User: The target is urease accessory protein UreE.

Target sequence: MIIEEIVGNIANFSDSEKGKHMEKVYLENSDLVKRIQRVTTDHGNEIGIRLKQPIDLQYGDILYKDDKNMIVVDVNSEDLLVIKPRTLQEMGDIAHQLGNRHLPAQFTETEMLVQYDYLVESLLKDLGIPYEHEDRKVNKAFRHIGHSHD

Starting minibinder: SEEMARMLAEDVFQLVENFEEIIREGGKHAVEMARWALEDMKELLEKYREGGFSEEIYREMLRKYENALREFEEFKNQ

Here is the predicted structure of the unmutated complex.
């Protein structure tokens, strides 16, 4: 089986789709940017991914579906620094400093997410900026500026 | 359009990176996946040329594609 396109995402499920059997492909964050890869599902099935469009994989992407079954992308948890600035000034300061280090980042409404790095943790402690070291599933790939396709 | 030209060029460069990773890692599927990457690069190069976009960028992409072809032949002969 060779998958050439993403056919949907579970965030947009219809009620009929919610009843289907779900087979999963668990990817590392670094695998989300791979357009061409061979992966094994949680049922032991080997599939080829050969995307024809310049898109990254992300959590919940549907690779295959029929009347009874679907194959869906899931992600493994990874170590993050979840940075929780208290003010716009703190967010601006840490985002600027980490940007100068060329670190990819993602943002929620209130948080800045970066992949765990001991030196980044030390910087956060020195600045007194609140953060947590967490295992978390990250829905999208961490990409350097200028490499995003979304 | 400029946006399409940029997207096509970025797509080619991403496939080059994916190709290099496939070759570096090796394994039983490496020849198949590397061939897929090369075929998909070629298709994008043709679209870029047909679009009449930057000749300078086209030549850079073509050079990377031709280098990948040489690397592929070397890889297959191991």
């Amino acid at each position: 089986m060779i998958i050439e396109e993403i056919v949907g995402n579970i965030a947009n499920f219809s009620d009929s789709e919610k009843g289907k059997h779900m087979e999963k492909v668990y990817l590392e964050n670094s695998d989300l940017v791979k357009r061409i890869q061979r992966v094994t599902t949680d049922h032991g099935n080997e599939i080829g991914i050969r995307l024809k469009q310049p898109i990254d994989l992300q959590y919940g992407d549907i690779l295959y579906k029929d009347d009874k079954n679907m194959i869906v992308v899931d992600v493994n948890s990874e170590d993050l620094l979840v940075i929780k600035p208290r003010t716009l000034q703190e967010m601006g300061d840490i985002a600027h400093q980490l940007g100068n280090r060329h670190l990819p980042a993602q943002f929620t409404e209130t948080e800045m997410l970066v992949q765990y790095d001991y030196l980044v943790e030390s910087l956060l402690k020195d600045l007194g900026i609140p953060y947590e070291h967490e295992d978390r599933k990250v829905n999208k790939a961490f990409r350097h500026i200028g490499h995003s396709h979304d | 359009s400029e946006e399409m030209a940029r997207m096509l060029a970025e797509d080619v460069f991403q496939l080059v990176e994916n190709f290099e990773e496939i070759i570096r890692e090796g394994g039983k599927h490496a020849v198949e996946m590397a061939r897929w990457a090369l075929e998909d690069m070629k298709e994008l190069l043709e679209k870029y040329r047909e679009g009449g976009f930057s000749e300078e960028i086209y030549r850079e992409m073509l050079r990377k594609y031709e280098n990948a072809l040489r690397e592929f032949e070397e890889f297959k002969n191991q």

All structures and binding outcomes here are computed, not measured.

Rate isoleucine in place of the binder's Met33, with lysine in place of Glu39, as positive, negative or null for affinity.

Reply: Strongly negative, the predictions say. In the binder's second helix, Met33 lies against the target's Ile36, Gln37 and Arg38, and Glu39 forms a salt bridge with its Arg50. The mutant cannot be placed reliably. Branched isoleucine may fit poorly, or lysine may repel Arg50. The starting design remains the reference.

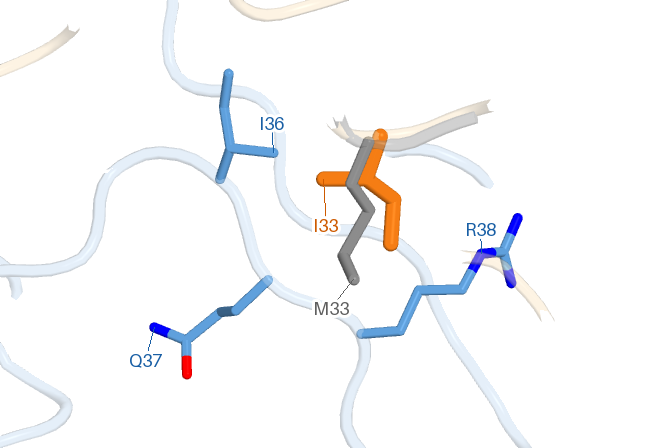
Isoleucine in place of Met33, overlaid on the reference pose by target Ile36, Gln37 and Arg38, with the old side chain gray, the new orange and target residues blue. Throughout, dashed lines are the polar contacts of just the one model drawn; the text follows the consensus of the predictions, so the two can differ.

User: Would isoleucine in place of Glu10 and alanine in place of Glu39 be worth keeping?

Reply: Not especially; predicted binding barely changes, so the reference stands. Glu10, in the first helix, only grazes the target's Ser148 and His149, and isoleucine makes no lasting contact. Alanine gives up the salt bridge to target Arg50, which therefore looks dispensable.

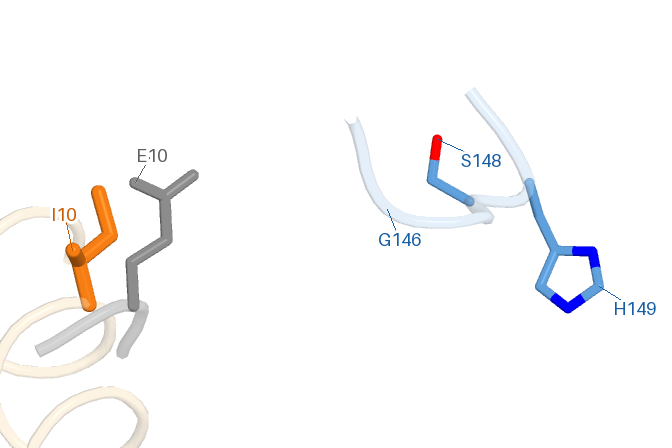
Isoleucine in place of Glu10, with target Gly146, Ser148 and His149.

User: How would you describe the impact of glutamine in place of Met7 and lysine in place of Ile22?

Reply: Very negative for predicted binding, with no dependable placement. In the first helix, Met7 merely brushes the target's Pro54, while Ile22 rests against its Ile36. Putting a charge at that hydrophobic contact is the likelier problem.

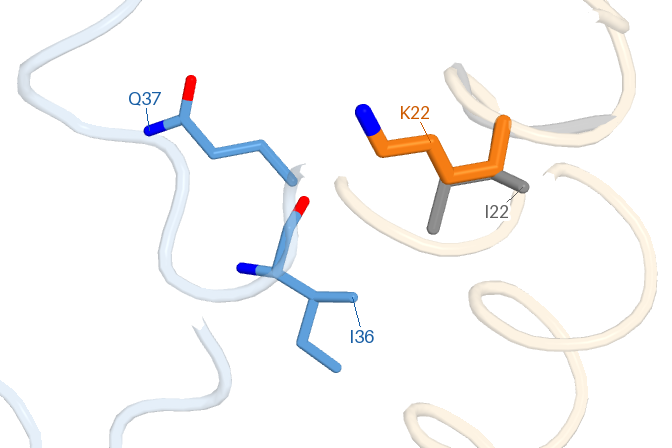
Lysine in place of Ile22, overlaid on the reference pose by target Ile36 and Gln37.

User: I'm tempted to drop aspartate in place of Glu39 with glutamate in place of Asp40. Would I miss a better binder?

Reply: No, drop it; predicted binding falls sharply and the pose becomes uncertain. Both second-helix acids pair with the target's Arg50, and Asp40 also with its Lys52. The swap preserves charge, so reach or helix stability may matter, though the contacts do not settle it.

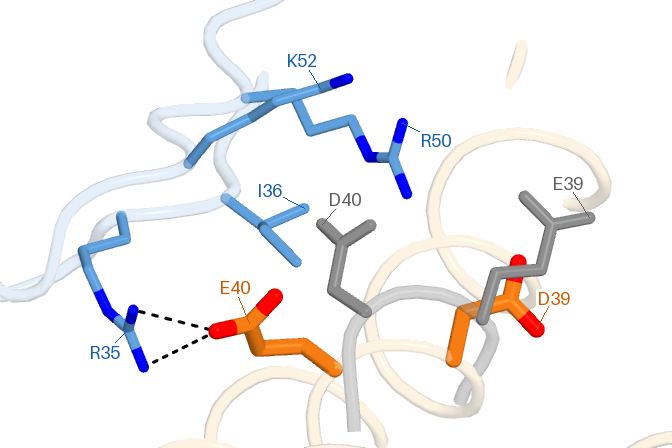
Glutamate in place of Asp40 and aspartate in place of Glu39, with target Arg35, Ile36, Arg50 and Lys52.

User: Rate serine in place of Glu17, with methionine in place of Asn18.

Reply: Most likely very negative, as no credible complex is predicted. In the first helix, Glu17 has no stable target contact, but Asn18 hydrogen-bonds to the backbone of the target's Arg35 and Ile36. Methionine lacks the amide for this, a plausible cause.

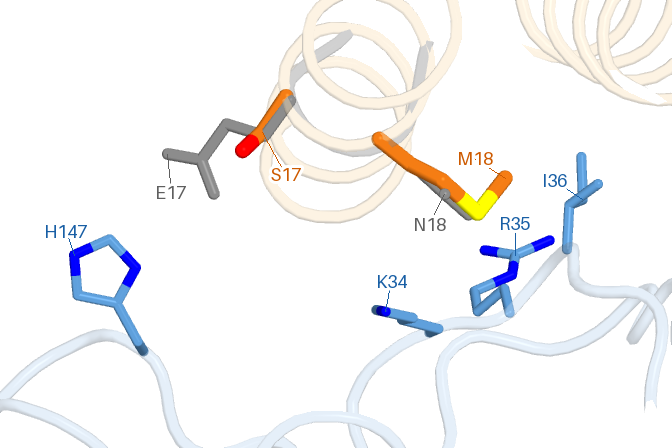
Methionine in place of Asn18 and serine in place of Glu17, overlaid on the reference pose by target Lys34, Arg35, Ile36 and His147.

User: If glycine in place of Glu10 and lysine in place of Glu32 were adopted, would they be worth keeping?

Reply: No, modelled binding declines steeply. Glu32, in the second helix, loses its salt bridge to the target's Arg38, and neither new residue holds a target contact. The binder shifts: Asn18 replaces Glu21 in leaning on target Lys34, and the loop residue His29 lets go of target Glu46. Charge reversal may be responsible, or glycine may loosen the first helix.

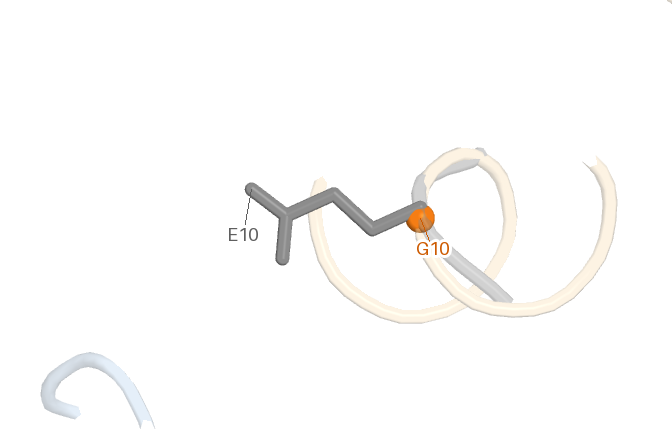
Glycine in place of Glu10, with the old binder overlaid on the new pose and no target residue near enough to draw.

User: What is the impact of serine in place of Asn18 and tryptophan in place of Glu39?

Reply: Heavily negative in the prediction, which finds no trustworthy pose. Serine may be too short to reach the target backbone as Asn18 does. Alanine was tolerated at 39, so losing the bridge to target Arg50 is an unlikely explanation, though tryptophan's bulk could contribute.

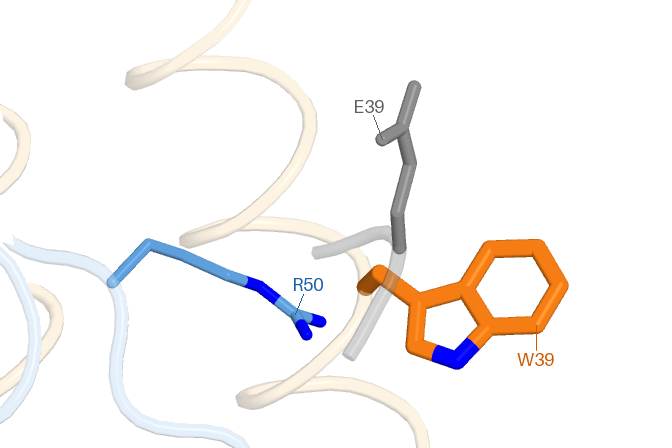
Tryptophan in place of Glu39, with target Arg50.

User: Would dropping methionine in place of Ala37 with lysine in place of Glu39 mean missing a better binder?

Reply: No; it is predicted to bind far worse, with no settled position. Ala37, in the second helix, just reaches the target's Ile36. Methionine could crowd that spot, while lysine again sets a positive charge near target Arg50.

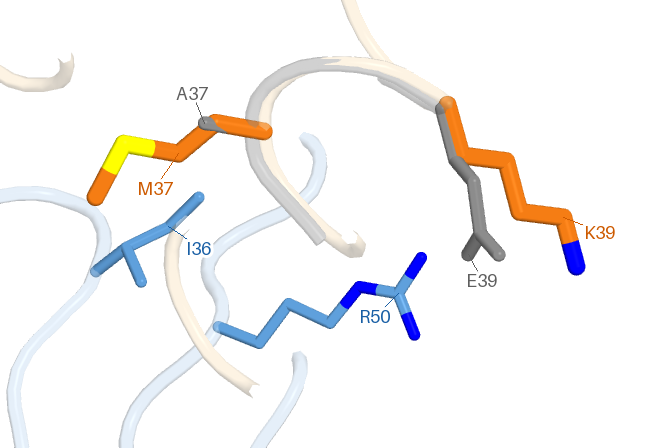
Methionine in place of Ala37 and lysine in place of Glu39, overlaid on the reference pose by target Ile36 and Arg50.

User: Rate asparagine in place of Asp11, with leucine in place of Asn18.

Reply: Negative, by a wide predicted margin, and the docking is unreliable. Asp11, in the first helix, pairs with the target's Arg35 and lies against its Pro54. Asparagine removes the charge, and leucine cannot make Asn18's hydrogen bonds to the target backbone. Either loss could matter.

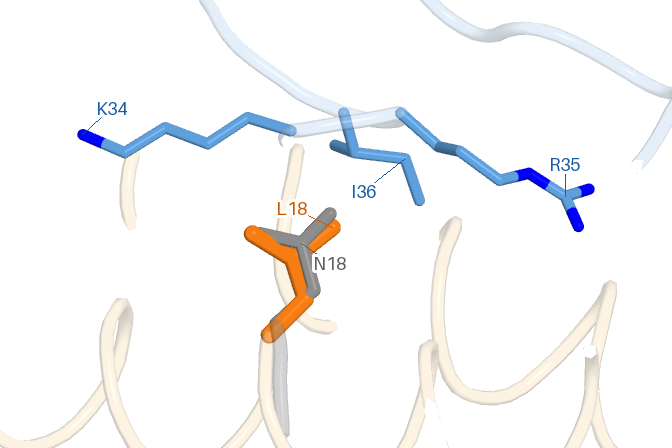
Leucine in place of Asn18, overlaid on the reference pose by target Lys34, Arg35 and Ile36.

User: Would asparagine in place of Leu15 and proline in place of Glu21 be worth adopting?

Reply: No, computed binding is much weaker, with no clear pose. Leu15 rests on the target's Arg35, and Glu21 forms a salt bridge with its Lys34. Asparagine offers less hydrophobic surface, while proline removes the charge and may kink the first helix.

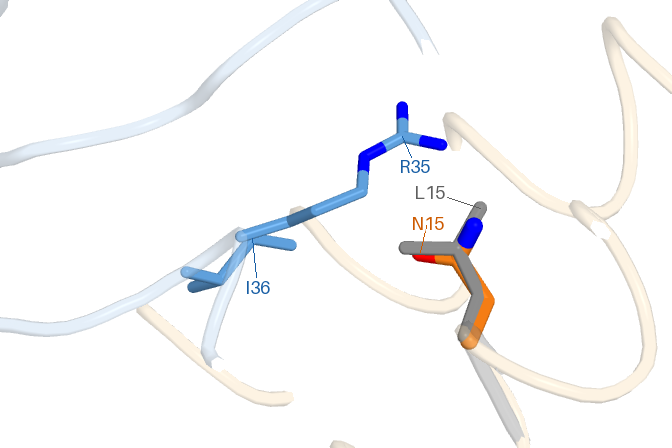
Asparagine in place of Leu15, overlaid on the reference pose by target Arg35 and Ile36.

User: How would you describe the impact of isoleucine in place of Ala37 and alanine in place of Asp40?

Reply: Negligible for predicted binding, so the reference holds. Isoleucine sits more firmly on the target's Ile36, while alanine forfeits the bridges to its Arg50 and Lys52. Elsewhere, Gln14 and Asn18 gain contact with target Val33 and Lys34, but Glu21, Ile22 and His29 lose some packing. Gains and losses may cancel.

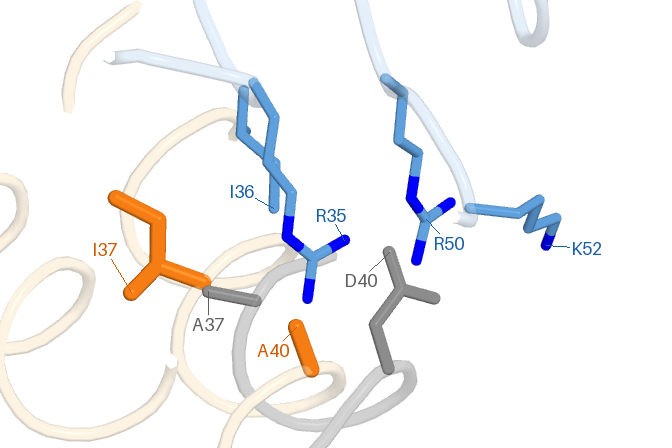
Alanine in place of Asp40 and isoleucine in place of Ala37, with target Arg35, Ile36, Arg50 and Lys52.

User: I'm tempted to drop aspartate in place of Glu25 with tryptophan in place of Asp40. Would I miss anything?

Reply: No, drop it; binding is expected to be far poorer, and no convincing pose emerges. Glu25, ending the first helix, only skims the target's Lys34. Since the mutant with alanine at 40 held up, tryptophan's bulk near target Arg50 and Lys52 is more suspect than the missing charge.

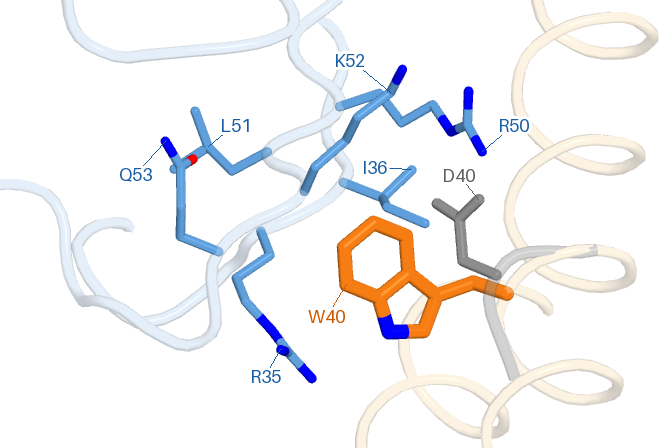
Tryptophan in place of Asp40, with target Arg35, Ile36, Arg50, Leu51, Lys52 and Gln53.

User: Rate methionine in place of Asn18, with glutamine in place of Met33.

Reply: Most likely strongly negative; the prediction cannot seat this mutant. It removes the amide that bonds to the target backbone and puts a polar group where Met33 covers target Ile36, Gln37 and Arg38. The two effects cannot be separated.

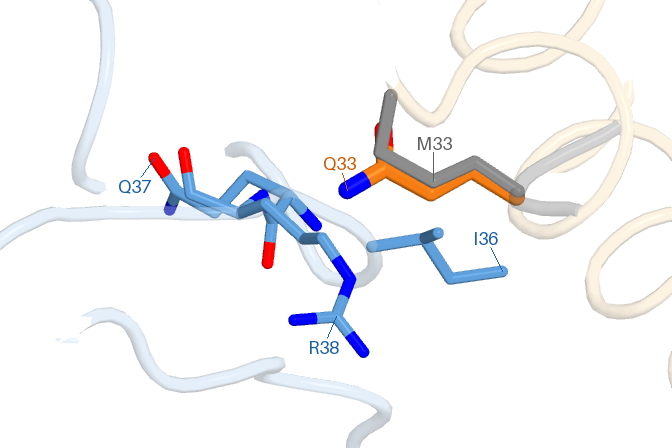
Glutamine in place of Met33, overlaid on the reference pose by target Ile36, Gln37 and Arg38.

User: If serine in place of Glu10 and leucine in place of Trp36 were adopted, would they be worth keeping?

Reply: Yes, predicted binding improves, and this mutant becomes the reference. Trp36, in the second helix, lies against the target's Ile2, Ile36 and Arg50; leucine keeps Ile2 and Arg50, while Ser10 has no lasting contact. The binder shifts, and the backbone of its loop residue Gly26 now hydrogen-bonds to target Arg38. Asp11 leaves target Arg35 and Pro54 to join Met7 at target His149, and Glu21 stops leaning on target Lys34. The smaller leucine may permit this reseating, though it is not tested alone.

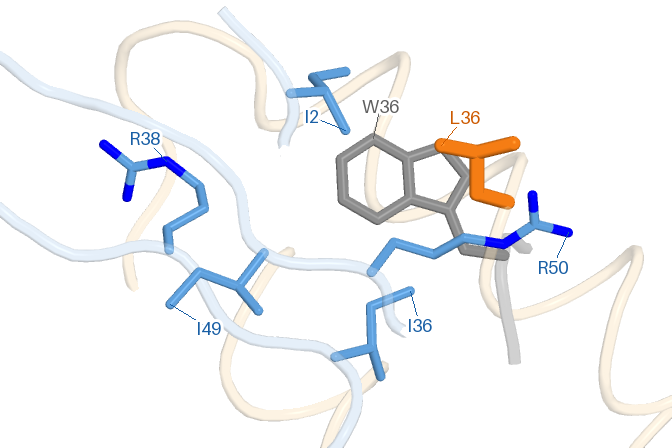
Leucine in place of Trp36, with target Ile2, Ile36, Arg38, Ile49 and Arg50.

User: What is the impact of lysine in place of Asp11 and histidine in place of Ala30?

Reply: Severely negative in the prediction, with the placement left in doubt. Asp11 now hydrogen-bonds to the target's His149, and Ala30, starting the second helix, lightly touches its Arg38. Lysine may be repelled by this basic surface, or histidine may not fit.

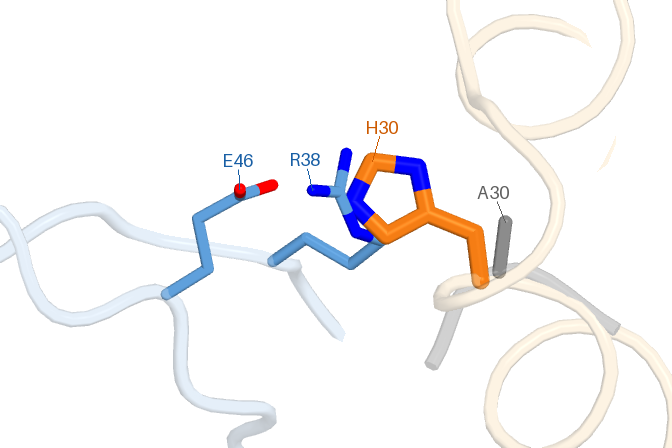
Histidine in place of Ala30, overlaid on the reference pose by target Arg38 and Glu46.

User: Would dropping leucine in place of His29 with serine in place of Ala68 mean missing a better binder?

Reply: No, it is predicted to bind about the same, and the reference stays. His29 hydrogen-bonds to the backbone of the target's Met1 and nestles against that residue, Ile2 and Ile47; leucine rests on target Glu46 and Ile47. Position 68, in the third helix, stays off the interface. Binder Lys28 loses a backbone bond to target Arg38, but Asp11 trades target His149 for Arg35 and Ile22 regains target Ile36, perhaps compensating.

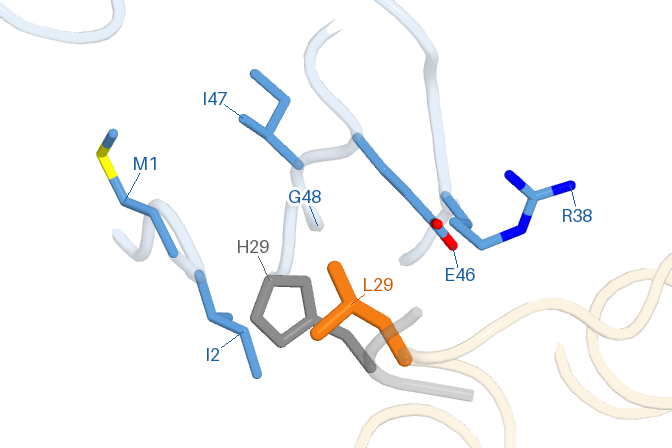
Leucine in place of His29, with target Met1, Ile2, Arg38, Glu46, Ile47 and Gly48.

User: Rate glutamate in place of Ser10, with leucine in place of Met33.

Reply: Positive for predicted affinity, making this the new reference. Met33 spreads over the target's Ile2, Ile36, Gln37, Gly48, Ile49 and Arg50; leucine settles on Ile2, Ile36, Arg38 and Gly48. Met7 and Asp11 leave target His149, Asp11 returns to target Arg35 and Pro54, and Leu15 regains target Arg35. Position 10 stays out of contact, so leucine's compact hydrophobic fit is the likelier cause, though glutamate could help by stabilizing the helix.

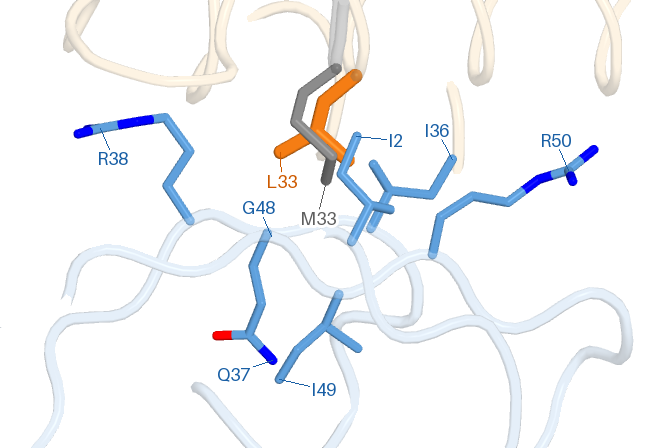
Leucine in place of Met33, with target Ile2, Ile36, Gln37, Arg38, Gly48, Ile49 and Arg50.

User: Would isoleucine in place of Leu15 and phenylalanine in place of Ala37 be worth keeping?

Reply: No, predicted binding drops a long way, leaving no reliable pose. Leu15 lies on the target's Arg35 and Ile36, and Ala37 is at the edge of that same Ile36. Isoleucine was tolerated at 37 in an earlier design, but an aromatic ring may be too large. The altered branching at 15 could also hurt.

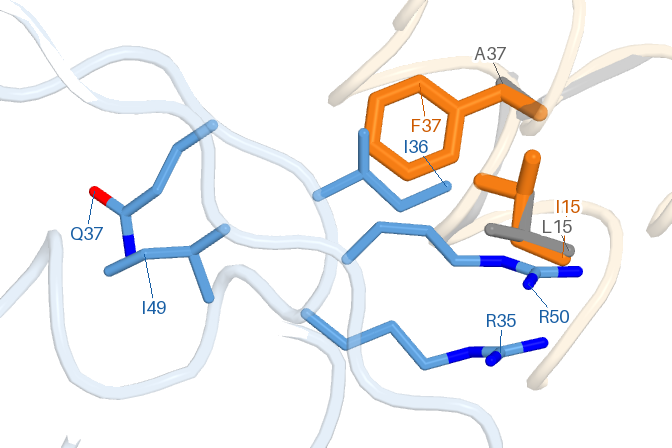
Isoleucine in place of Leu15 and phenylalanine in place of Ala37, overlaid on the reference pose by target Arg35, Ile36, Gln37, Ile49 and Arg50.

User: How would you describe the impact of glutamine in place of Glu25 and serine in place of Ala30?

Reply: Most likely negligible for predicted binding, so neither is carried forward. Glu25's salt bridge to the target's Arg38 fades to a glancing contact, and serine brushes Arg38 much as alanine does. That bridge appears to add little.

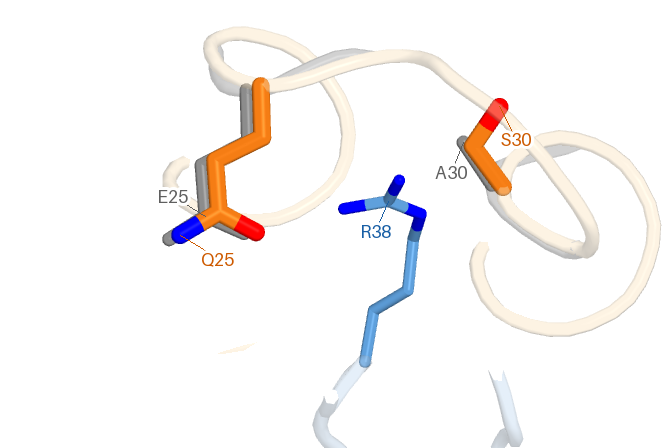
Glutamine in place of Glu25 and serine in place of Ala30, with target Arg38.

User: Which design is best overall, and what does this target want?

Reply: The best has leucine in place of both Met33 and Trp36, with Glu10 restored. It is predicted to bind far better than the start, through a confidently modelled interface.

Final sequence: SEEMARMLAEDVFQLVENFEEIIREGGKHAVELARLALEDMKELLEKYREGGFSEEIYREMLRKYENALREFEEFKNQ

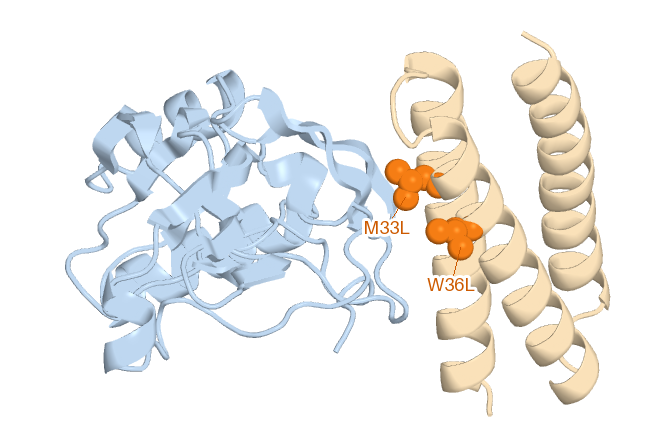
The final complex, with the target pale blue, the binder pale orange and side chains that differ from the start as orange spheres.

The predictions favor medium-sized hydrophobic side chains on the target's strands: binder Leu33 and Leu36 over the patch formed by target Ile2, Ile36, Gly48 and Arg50, with binder Leu15 and Ile22 also against Ile36. They favor keeping Asn18, whose amide bonds to the backbone of target Arg35 and Ile36; every mutant replacing it fares far worse, though each carries a second substitution. The binder's loop adds backbone bonds from Gly26 and Lys28 to target Arg38, while position 29 accepts histidine or leucine.

Around this core, the predictions favor acids facing the basic target: Asp11 at Arg35, Glu21 at Lys34, and Asp40 at Arg35 and Arg50. Some are expendable, since mutants with neutral residues at 25, 39 or 40 can hold their ground. With the caution that all substitutions come in pairs, the predictions argue against lysine on the binding face, polar residues at 15, 22 or 33, large rings at 30, 37, 39 or 40, and proline or glycine within the first helix.